# Nanobody design against a bacterial four-helix bundle protein

The target is a bacterial four-helix bundle protein, or possibly one domain of it, and the binder is a 119-residue nanobody.

Target sequence: MLKNYRELKVWQKSYKLCLDIYHATEGFPKEERYGLSQQIRRAAVSVPSNIAEGYGRRTTQQYIHALYLAYGSLCELETQLMLCHDLKYLESIKHKNLHMSLKETERMLKAPIKSLEALEKSRSS

Starting nanobody: QVQLQESGGGLVQAGGSLRLSCAASGSISSFDVMGWYRQAPGKLRELVAAILDDRILEYADSVKGRFTISRDNAKNTVYLQMNSLKAEDTAVYYCNAKVYVDDEVYSYWGQGTQVTVSS

Predicted starting complex, target first:
Amino acid sequence: MLKNYRELKVWQKSYKLCLDIYHATEGFPKEERYGLSQQIRRAAVSVPSNIAEGYGRRTTQQYIHALYLAYGSLCELETQLMLCHDLKYLESIKHKNLHMSLKETERMLKAPIKSLEALEKSRSS
Amino acid sequence: QVQLQESGGGLVQAGGSLRLSCAASGSISSFDVMGWYRQAPGKLRELVAAILDDRILEYADSVKGRFTISRDNAKNTVYLQMNSLKAEDTAVYYCNAKVYVDDEVYSYWGQGTQVTVSS
Repeated sequence: MLKNYRELKVWQKSYKLCLDIYHATEGFPKEERYGLSQQIRRAAVSVPSNIAEGYGRRTTQQYIHALYLAYGSLCELETQLMLCHDLKYLESIKHKNLHMSLKETERMLKAPIKSLEALEKSRSS
Repeated sequence: QVQLQESGGGLVQAGGSLRLSCAASGSISSFDVMGWYRQAPGKLRELVAAILDDRILEYADSVKGRFTISRDNAKNTVYLQMNSLKAEDTAVYYCNAKVYVDDEVYSYWGQGTQVTVSS
């Protein structure tokens, strides 16, 4: 029953992370409006977007592919979050909370990816 | 300790229906991919159907349109509704459940339940 990606816990978590990134970047320097602020928000949006798109795909391989795109965006987001911290755009406590949310999202994203890959391997046996 | 217990197998006439259930118990409270496999005498074990969350991943070509996989996540239980059964569906049916823990995928199997379809 492929009806509602919004019921996926990984989607919900990544959507919340995306909202948190938007809020956290509201106070960034105006010079970053079309720089780091734009880039980090784009990466954050891409995570739940790719999860939702993959949920709607017909094949398991297409689903895995979309989930890997989400994972890549999450890695990009992590890099950009480290930059925001090192450039002093984020307070340490805000950075820590966003990092924890990101790592939980990563774990929740790896679970379907790895279990689907294990299923695909077992088909040949 | 993880245990998968299949039930609902038995003897049925061709054209009939059976509903298999597989309940998971033990230390793991939720699984990722769950599915049904079957093995007929002298044949290799084959995937019949698989599900992740509420997404049906696959049916074997030989059972499409006749079998339906479903899952109750609250009960940690997966089902296989088998309709329009044929003699070729005769096999031992096994439940499989996979879980991702500590960067590894673990796979658990039930003991199997016999399904026999008489002509």

The site centers on the target's C-terminal helix, from Lys110 to Arg123, and extends to Glu7 and Leu8 near the N-terminus and to the stretch from Tyr55 to Tyr63. Numbering is sequential along each chain rather than following an antibody scheme.

All structures and binding outcomes here come from computation, not experiment. Each trial edits the current lead, initially the starting nanobody, and is compared with it. Edited residues always belong to the binder.

## Trial 1: L52Y + E58W

In CDR2, Leu52 rests on the target's Pro112 and Leu116, while Glu58 forms a salt bridge with the target's Arg123. Computed binding goes down sharply, and the starting design remains the lead. The variant has no reliable placement, so its contacts are unknown. Two bulky rings may crowd the interface, but neither can be singled out.

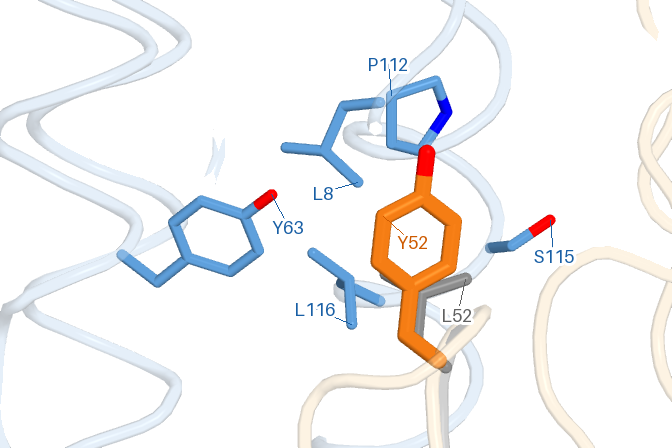
L52Y near target Pro112 and Leu116, with the old side chain in gray, the new one in orange and target residues in blue. These views use one predicted model apiece and draw its polar contacts as dashes; some don't hold up in repeat predictions, and the text doesn't count them.

## Trial 2: A50M + Y100V

Ala50 in CDR2 touches the target's Leu119, and Tyr100 in CDR3 lies across the target's Lys110, Ala111 and Lys114. The pair is predicted to bind far worse and is dropped. No dependable pose emerges. Methionine may need more room than alanine's spot offers, and valine would cover much less of the helix than tyrosine.

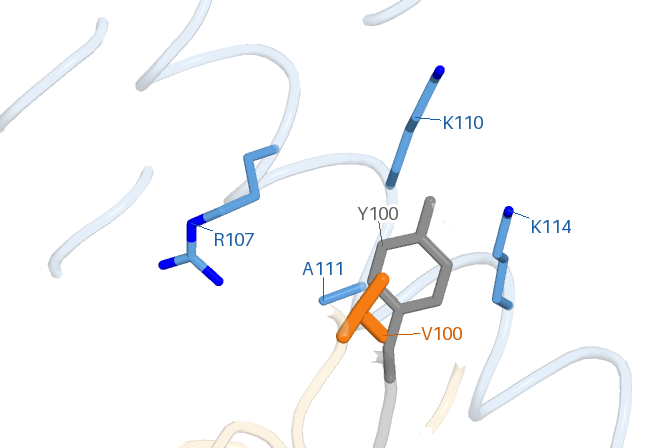
Y100V with target Lys110, Ala111 and Lys114.

## Trial 3: L57M + Y100L

The binder's Leu57 meets the target's Leu116 and Leu119, and Tyr100 covers the patch around target Ala111. The modelled interface deteriorates greatly, so the lead is unchanged. Both replacements are hydrophobic, yet the complex cannot be placed with confidence. Side-chain shape may matter at one or both positions.

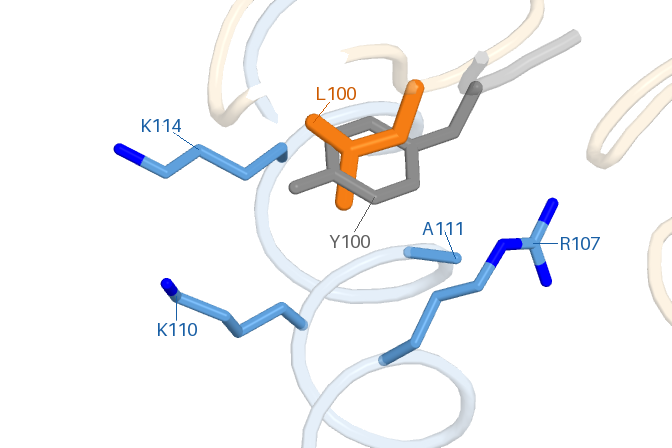
Y100L with target Arg107, Lys110, Ala111 and Lys114.

## Trial 4: E58I + Y100L

These edits replace Glu58, the partner of target Arg123, and Tyr100, which leans on target Lys110, Ala111 and Lys114. The variant is a much poorer predicted binder and is set aside. Its position is again uncertain. Y100L is shared with trial 3, which casts suspicion on it, although isoleucine also cannot make the salt bridge.

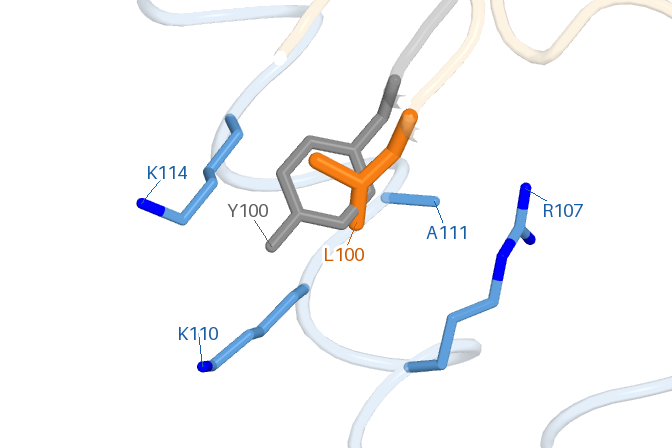
Y100L beside target Lys110, Ala111 and Lys114.

## Trial 5: D54N + K98R

Asp54 in CDR2 hydrogen-bonds to the target's Tyr55 but sits close to the like-charged Glu7. Lys98 in CDR3 lies against the target's Ala118 and Leu119. Computed binding goes up, and this variant becomes the current lead.

Asn54 keeps the bond to target Tyr55, rests against that residue, and adds hydrogen bonds to Glu7 and the Asn4 backbone. The neutral amide probably turns a repulsion into an attraction, since it can donate the hydrogen bonds that a carboxylate cannot. Arg98 retains lysine's contacts and also hydrogen-bonds to target Ser122. Either edit could account for the gain. Elsewhere, binder Val33 loses touch with target Leu119, and binder Glu58 now lies near target Glu120.

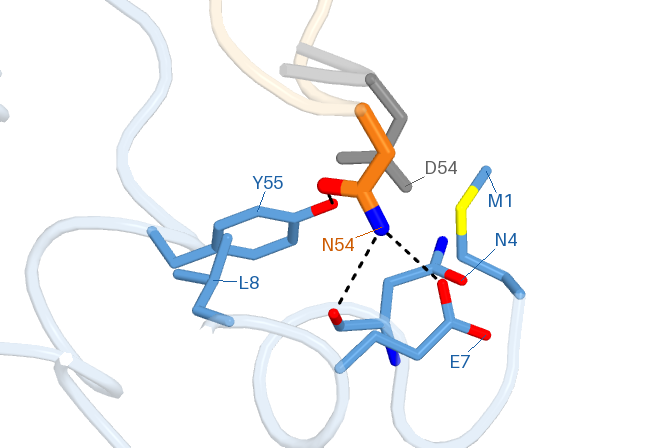
D54N with target Asn4, Glu7 and Tyr55.

## Trial 6: V33L + Y100H

Val33 in CDR1 touches the target's Ser115 and Leu116, while Tyr100 spans target Lys110, Ala111 and Lys114. The combination is computed to be strongly unfavorable and is not kept.

Leu33 additionally reaches target Leu119, but His100 no longer meets Lys110, and binder Asp32 comes away from Ala111 and Ser115. The smaller, more polar ring may cover the lysine stems less well, or leucine may displace CDR1.

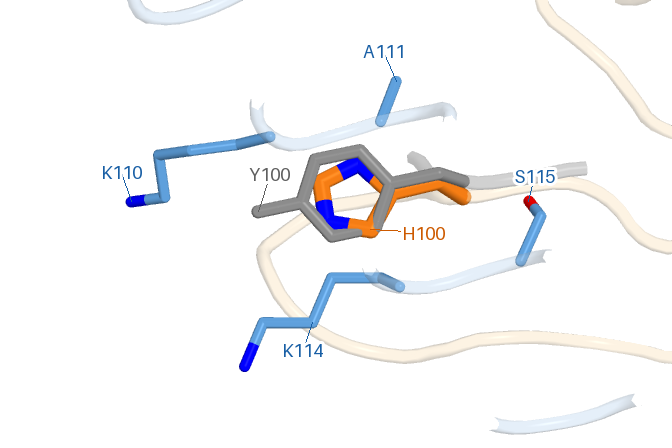
Y100H with target Lys110, Ala111, Lys114 and Ser115.

## Trial 7: D32N + L52Y

Asp32 in CDR1 sits against the target's Ala111 and Ser115, and Leu52 against its Pro112 and Leu116. This variant is predicted to bind worse, leaving the lead in place.

Asn32 only grazes Ser115. Tyr52 keeps Pro112 and reaches target Tyr63, but gives up Leu116. Taken with trial 1, this suggests that leucine fits the hydrophobic patch better than a long aromatic side chain, though L52Y is not tested alone.

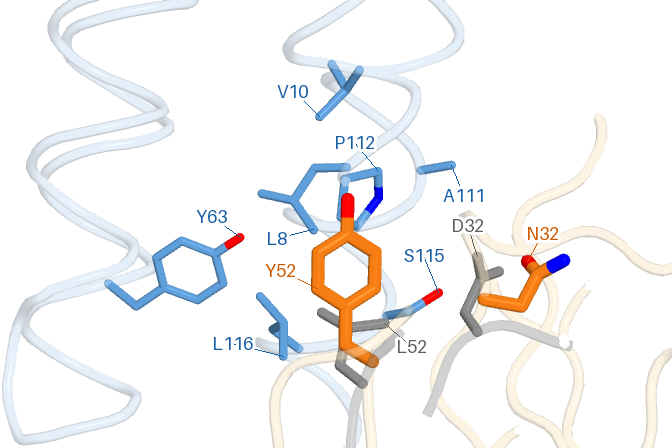
L52Y + D32N with target Tyr63, Ala111, Pro112, Ser115 and Leu116.

## Trial 8: N54D + Y100L

Asn54 hydrogen-bonds to the target's Glu7, Tyr55 and Asn4 backbone, and Tyr100 lies along its C-terminal helix. Computed binding drops steeply, and both edits are discarded.

Asp54 loses those bonds and merely brushes target Met1, consistent with an acid being pushed away from Glu7. Leu100 touches the same residues as tyrosine, so any cost it carries is not evident from the contacts.

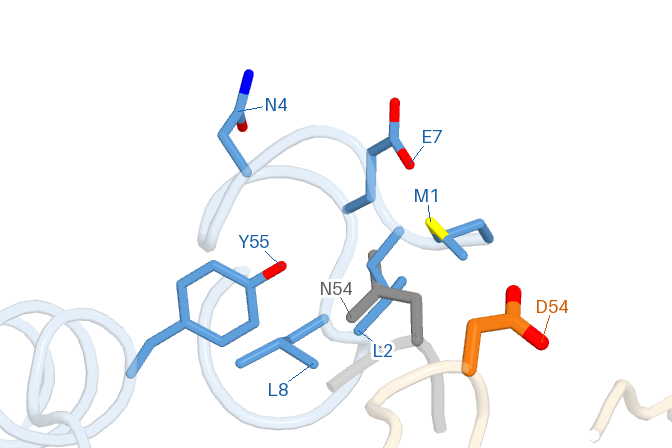
N54D with target Met1, Asn4, Glu7 and Tyr55.

## Trial 9: R55Q + V105I

The binder's Arg55, in CDR2, hydrogen-bonds to the backbone of target Tyr55 and Arg57 and lies against the Tyr55 and Tyr63 side chains. Val105 in CDR3 touches target Lys114 and Ala118. The modelled interface deteriorates badly, and the lead stands.

No trustworthy pose is available. Glutamine is shorter than arginine and uncharged, so it may serve the backbone carbonyls poorly, while isoleucine's extra carbon could crowd the helix.

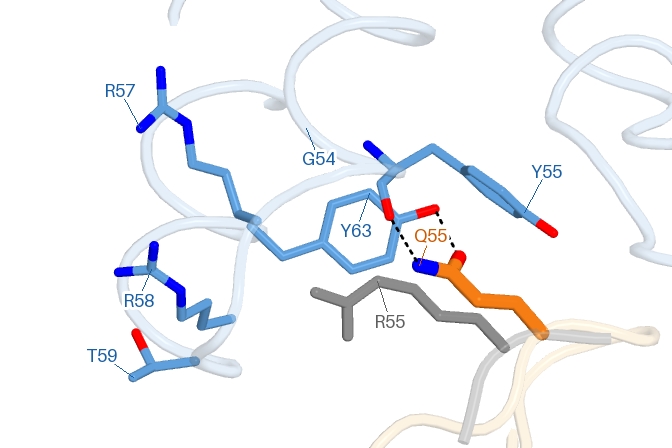
R55Q with target Tyr55, Arg57 and Tyr63.

## Trial 10: R55A + Y100G

Binder Arg55 engages the target's backbone at Tyr55 and Arg57, and Tyr100 covers target Lys110, Ala111 and Lys114. The result is a far poorer predicted binder and is not carried forward.

The pose shifts. Ala55 touches target Leu8 and Tyr55 without the hydrogen bonds, and Gly100 makes only a backbone bond to target Ser115. Binder Asn54 also loses its bonds to Glu7 and Tyr55. Removing two large side chains probably leaves too little to hold the original orientation.

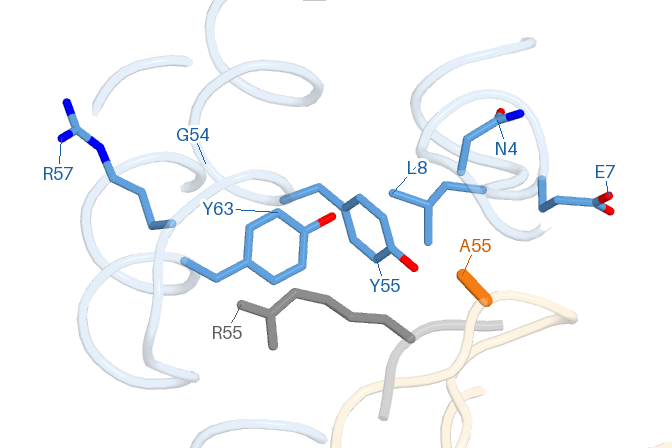
R55A with target Leu8, Tyr55, Arg57 and Tyr63.

## Trial 11: D32W + V33T

These CDR1 neighbors both touch the target's Ser115, with Asp32 also meeting Ala111 and Val33 meeting Leu116. The pair is predicted to bind much worse and is dropped.

Trp32 makes only glancing contact with Ser115. Thr33 hydrogen-bonds to that serine through both backbone and side chain, but loses Leu116. The polar bonds may not repay the lost hydrophobic contact, and tryptophan finds little to cover.

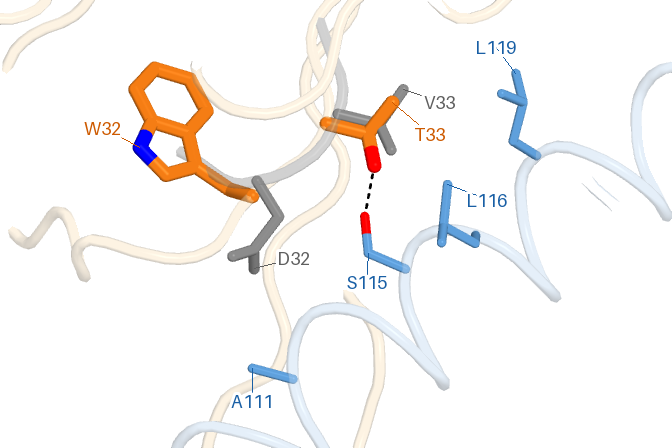
V33T + D32W with target Ala111, Ser115, Leu116 and Leu119.

## Trial 12: R55I + Y100L

Binder Arg55 combines backbone hydrogen bonds with contact to target Tyr55 and Tyr63, while Tyr100 rests on the patch around target Ala111. The change is computed to be highly unfavorable, so the lead carries on.

Ile55 still touches both tyrosines but cannot bond to the backbone, and Leu100 keeps tyrosine's partners. Binder Asn54 loses its bond to Glu7, and Asp32 leaves the helix. Hydrophobic contact alone appears insufficient at position 55, although Y100L may share the blame.

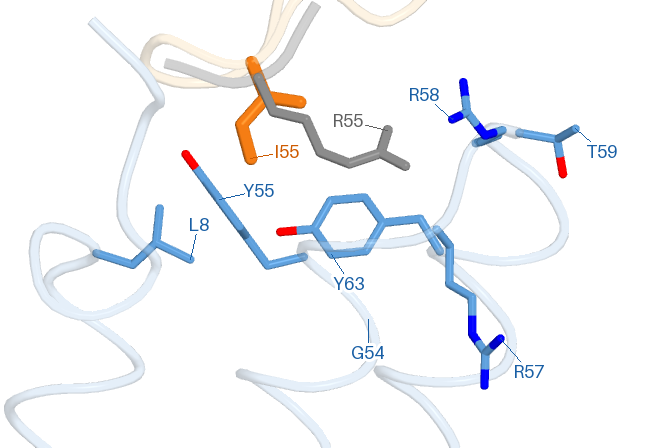
R55I with target Tyr55, Arg57 and Tyr63.

## Trial 13: N54L + R98H

Asn54 bonds to the target's Asn4, Glu7 and Tyr55, and Arg98 runs over its Ala118 and Leu119 to Ser122. Computed binding goes down, and neither edit is retained.

Leu54 trades its polar network for contact with target Leu2. His98 keeps Ala118 and Leu119 and gains a backbone bond to Ser115, but no longer bonds to Ser122. Both replacements give up side-chain hydrogen bonds, which plausibly explains the decline.

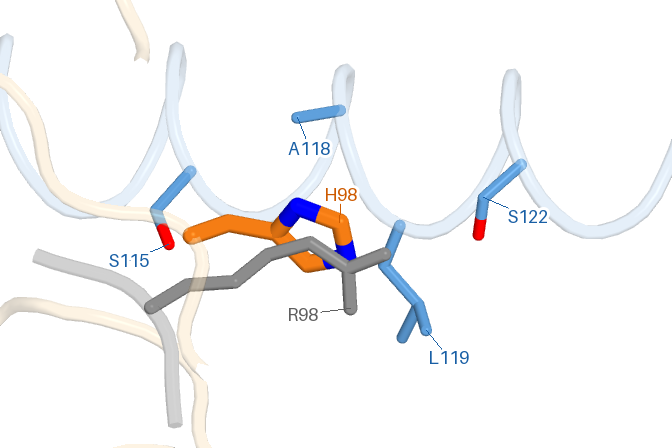
R98H with target Ser115, Ala118, Leu119 and Ser122.

## Trial 14: D32G + E58Q

Asp32 touches the target's Ala111 and Ser115. Glu58 makes a salt bridge with target Arg123 but also lies near the acidic Glu120. The modelled interface improves, making this the current lead.

Gln58 still rests on Arg123 and hydrogen-bonds to it, probably while relieving repulsion from Glu120. Gly32 hardly contacts the target, but binder Val33 regains Leu119 and Arg98 adds a backbone bond to Ser115. Glycine may let the loops settle against the helix, though the two contributions cannot be separated. Losing Asp32's contacts is therefore unlikely to explain the earlier declines by itself.

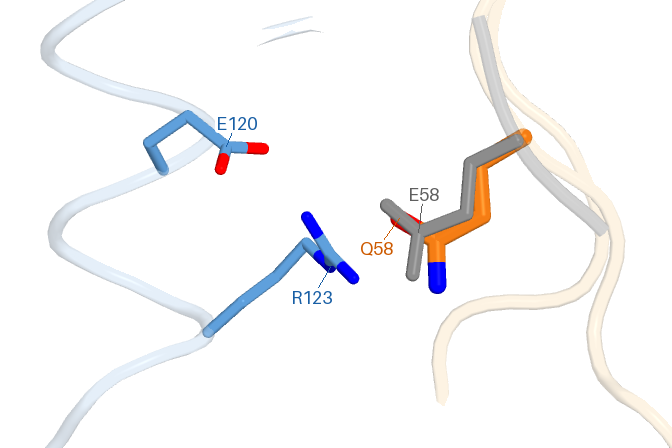
E58Q with target Glu120 and Arg123.

## Trial 15: R55K + Y106H

Binder Arg55 bonds to the backbone of target Tyr55 and Arg57 and leans on Tyr55 and Tyr63. Tyr106 in CDR3 has no persistent contact with the target. The variant is a better predicted binder and takes over as the current lead.

Lys55 preserves arginine's contacts, as suits another long, positively charged hydrogen-bond donor, and His106 likewise stays clear of the target. The contacts do not explain the gain, which could come from either edit.

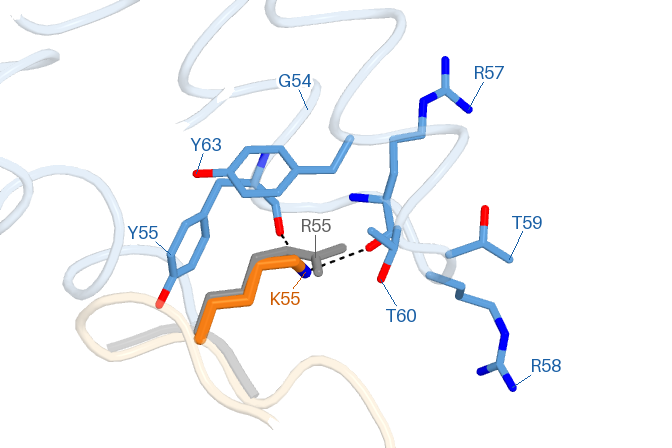
R55K with target Tyr55, Arg57 and Tyr63.

## Trial 16: D53E + K55R

Asp53 in CDR2 touches the target's Leu8, and binder Lys55 engages target Tyr55, Arg57 and Tyr63. Computed binding falls substantially, and the lead is retained.

Both replacements keep the same partners, so the contacts offer no explanation. Since earlier leads carry Arg55, the longer Glu53 is a reasonable suspect, but the return to arginine may also cost something.

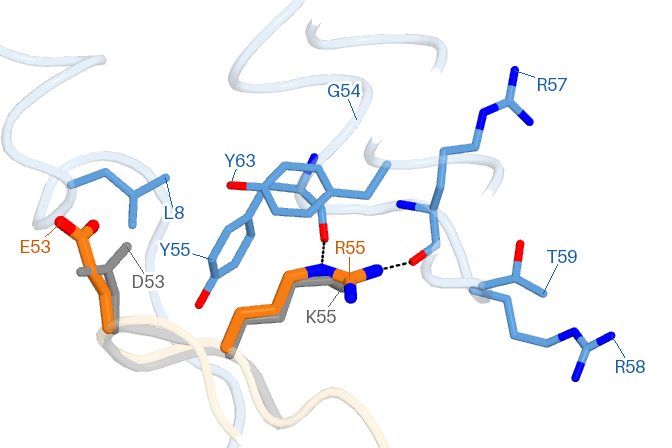
K55R + D53E with target Leu8, Tyr55, Arg57 and Tyr63.

## Trial 17: D53T + L57I

Asp53 rests against target Leu8, and the binder's Leu57 against target Leu116. This variant is predicted to bind far worse and is not adopted. It cannot be positioned reliably. Both new side chains branch next to the backbone, which might disturb the shape of CDR2.

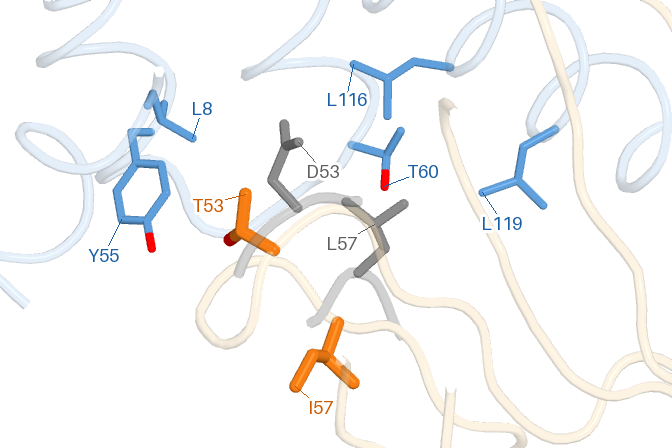
D53T + L57I, laid onto the earlier design's pose, with target Leu8, Leu116 and Leu119.

## The final design and what this target favors

The best design is the lead from trial 15, carrying D32G + D54N + R55K + E58Q + K98R + Y106H. It is predicted to bind far better than the start, with a confidently modelled interface.

Final nanobody: QVQLQESGGGLVQAGGSLRLSCAASGSISSFGVMGWYRQAPGKLRELVAAILDNKILQYADSVKGRFTISRDNAKNTVYLQMNSLKAEDTAVYYCNARVYVDDEVHSYWGQGTQVTVSS

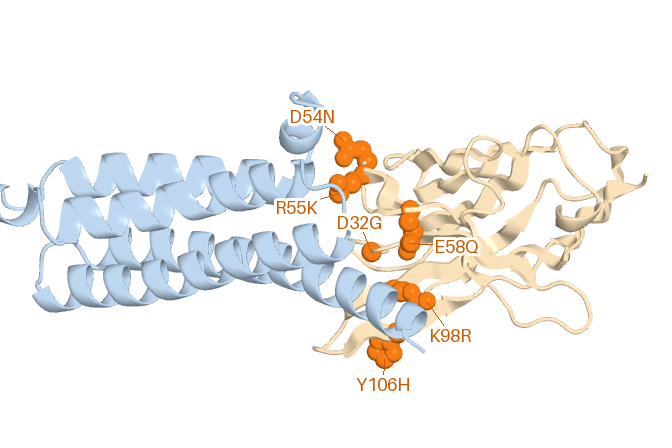
The whole final complex, with the target in pale blue, the binder in pale orange and side chains that differ from the start as orange spheres.

The predictions favor compact hydrophobic side chains against target Pro112, Leu116 and Leu119, supplied by binder Val33, Ala50, Leu52 and Leu57. Along the same helix, Tyr100 covers target Lys110, Ala111 and Lys114, Asp103 forms a salt bridge with Lys110, and Val105 meets Lys114 and Ala118. Arg98 lies over target Ala118 and Leu119 and bonds to Ser122.

Around this core, the favored pattern places neutral amides near the target's acids, with binder Asn54 at Glu7 and Gln58 at Arg123, beside Glu120. Binder position 55 suits a long, positive donor for the target backbone at Tyr55 and Arg57, with lysine in the best design. Asp53 stays against target Leu8, and position 32 needs no side chain.

The predictions argue against an acid or leucine at binder position 54, an uncharged residue at 55, extra bulk at 32, 50 or 52, and replacing Asp53 or Tyr100. Because every trial pairs two edits, these preferences remain inferences from combinations.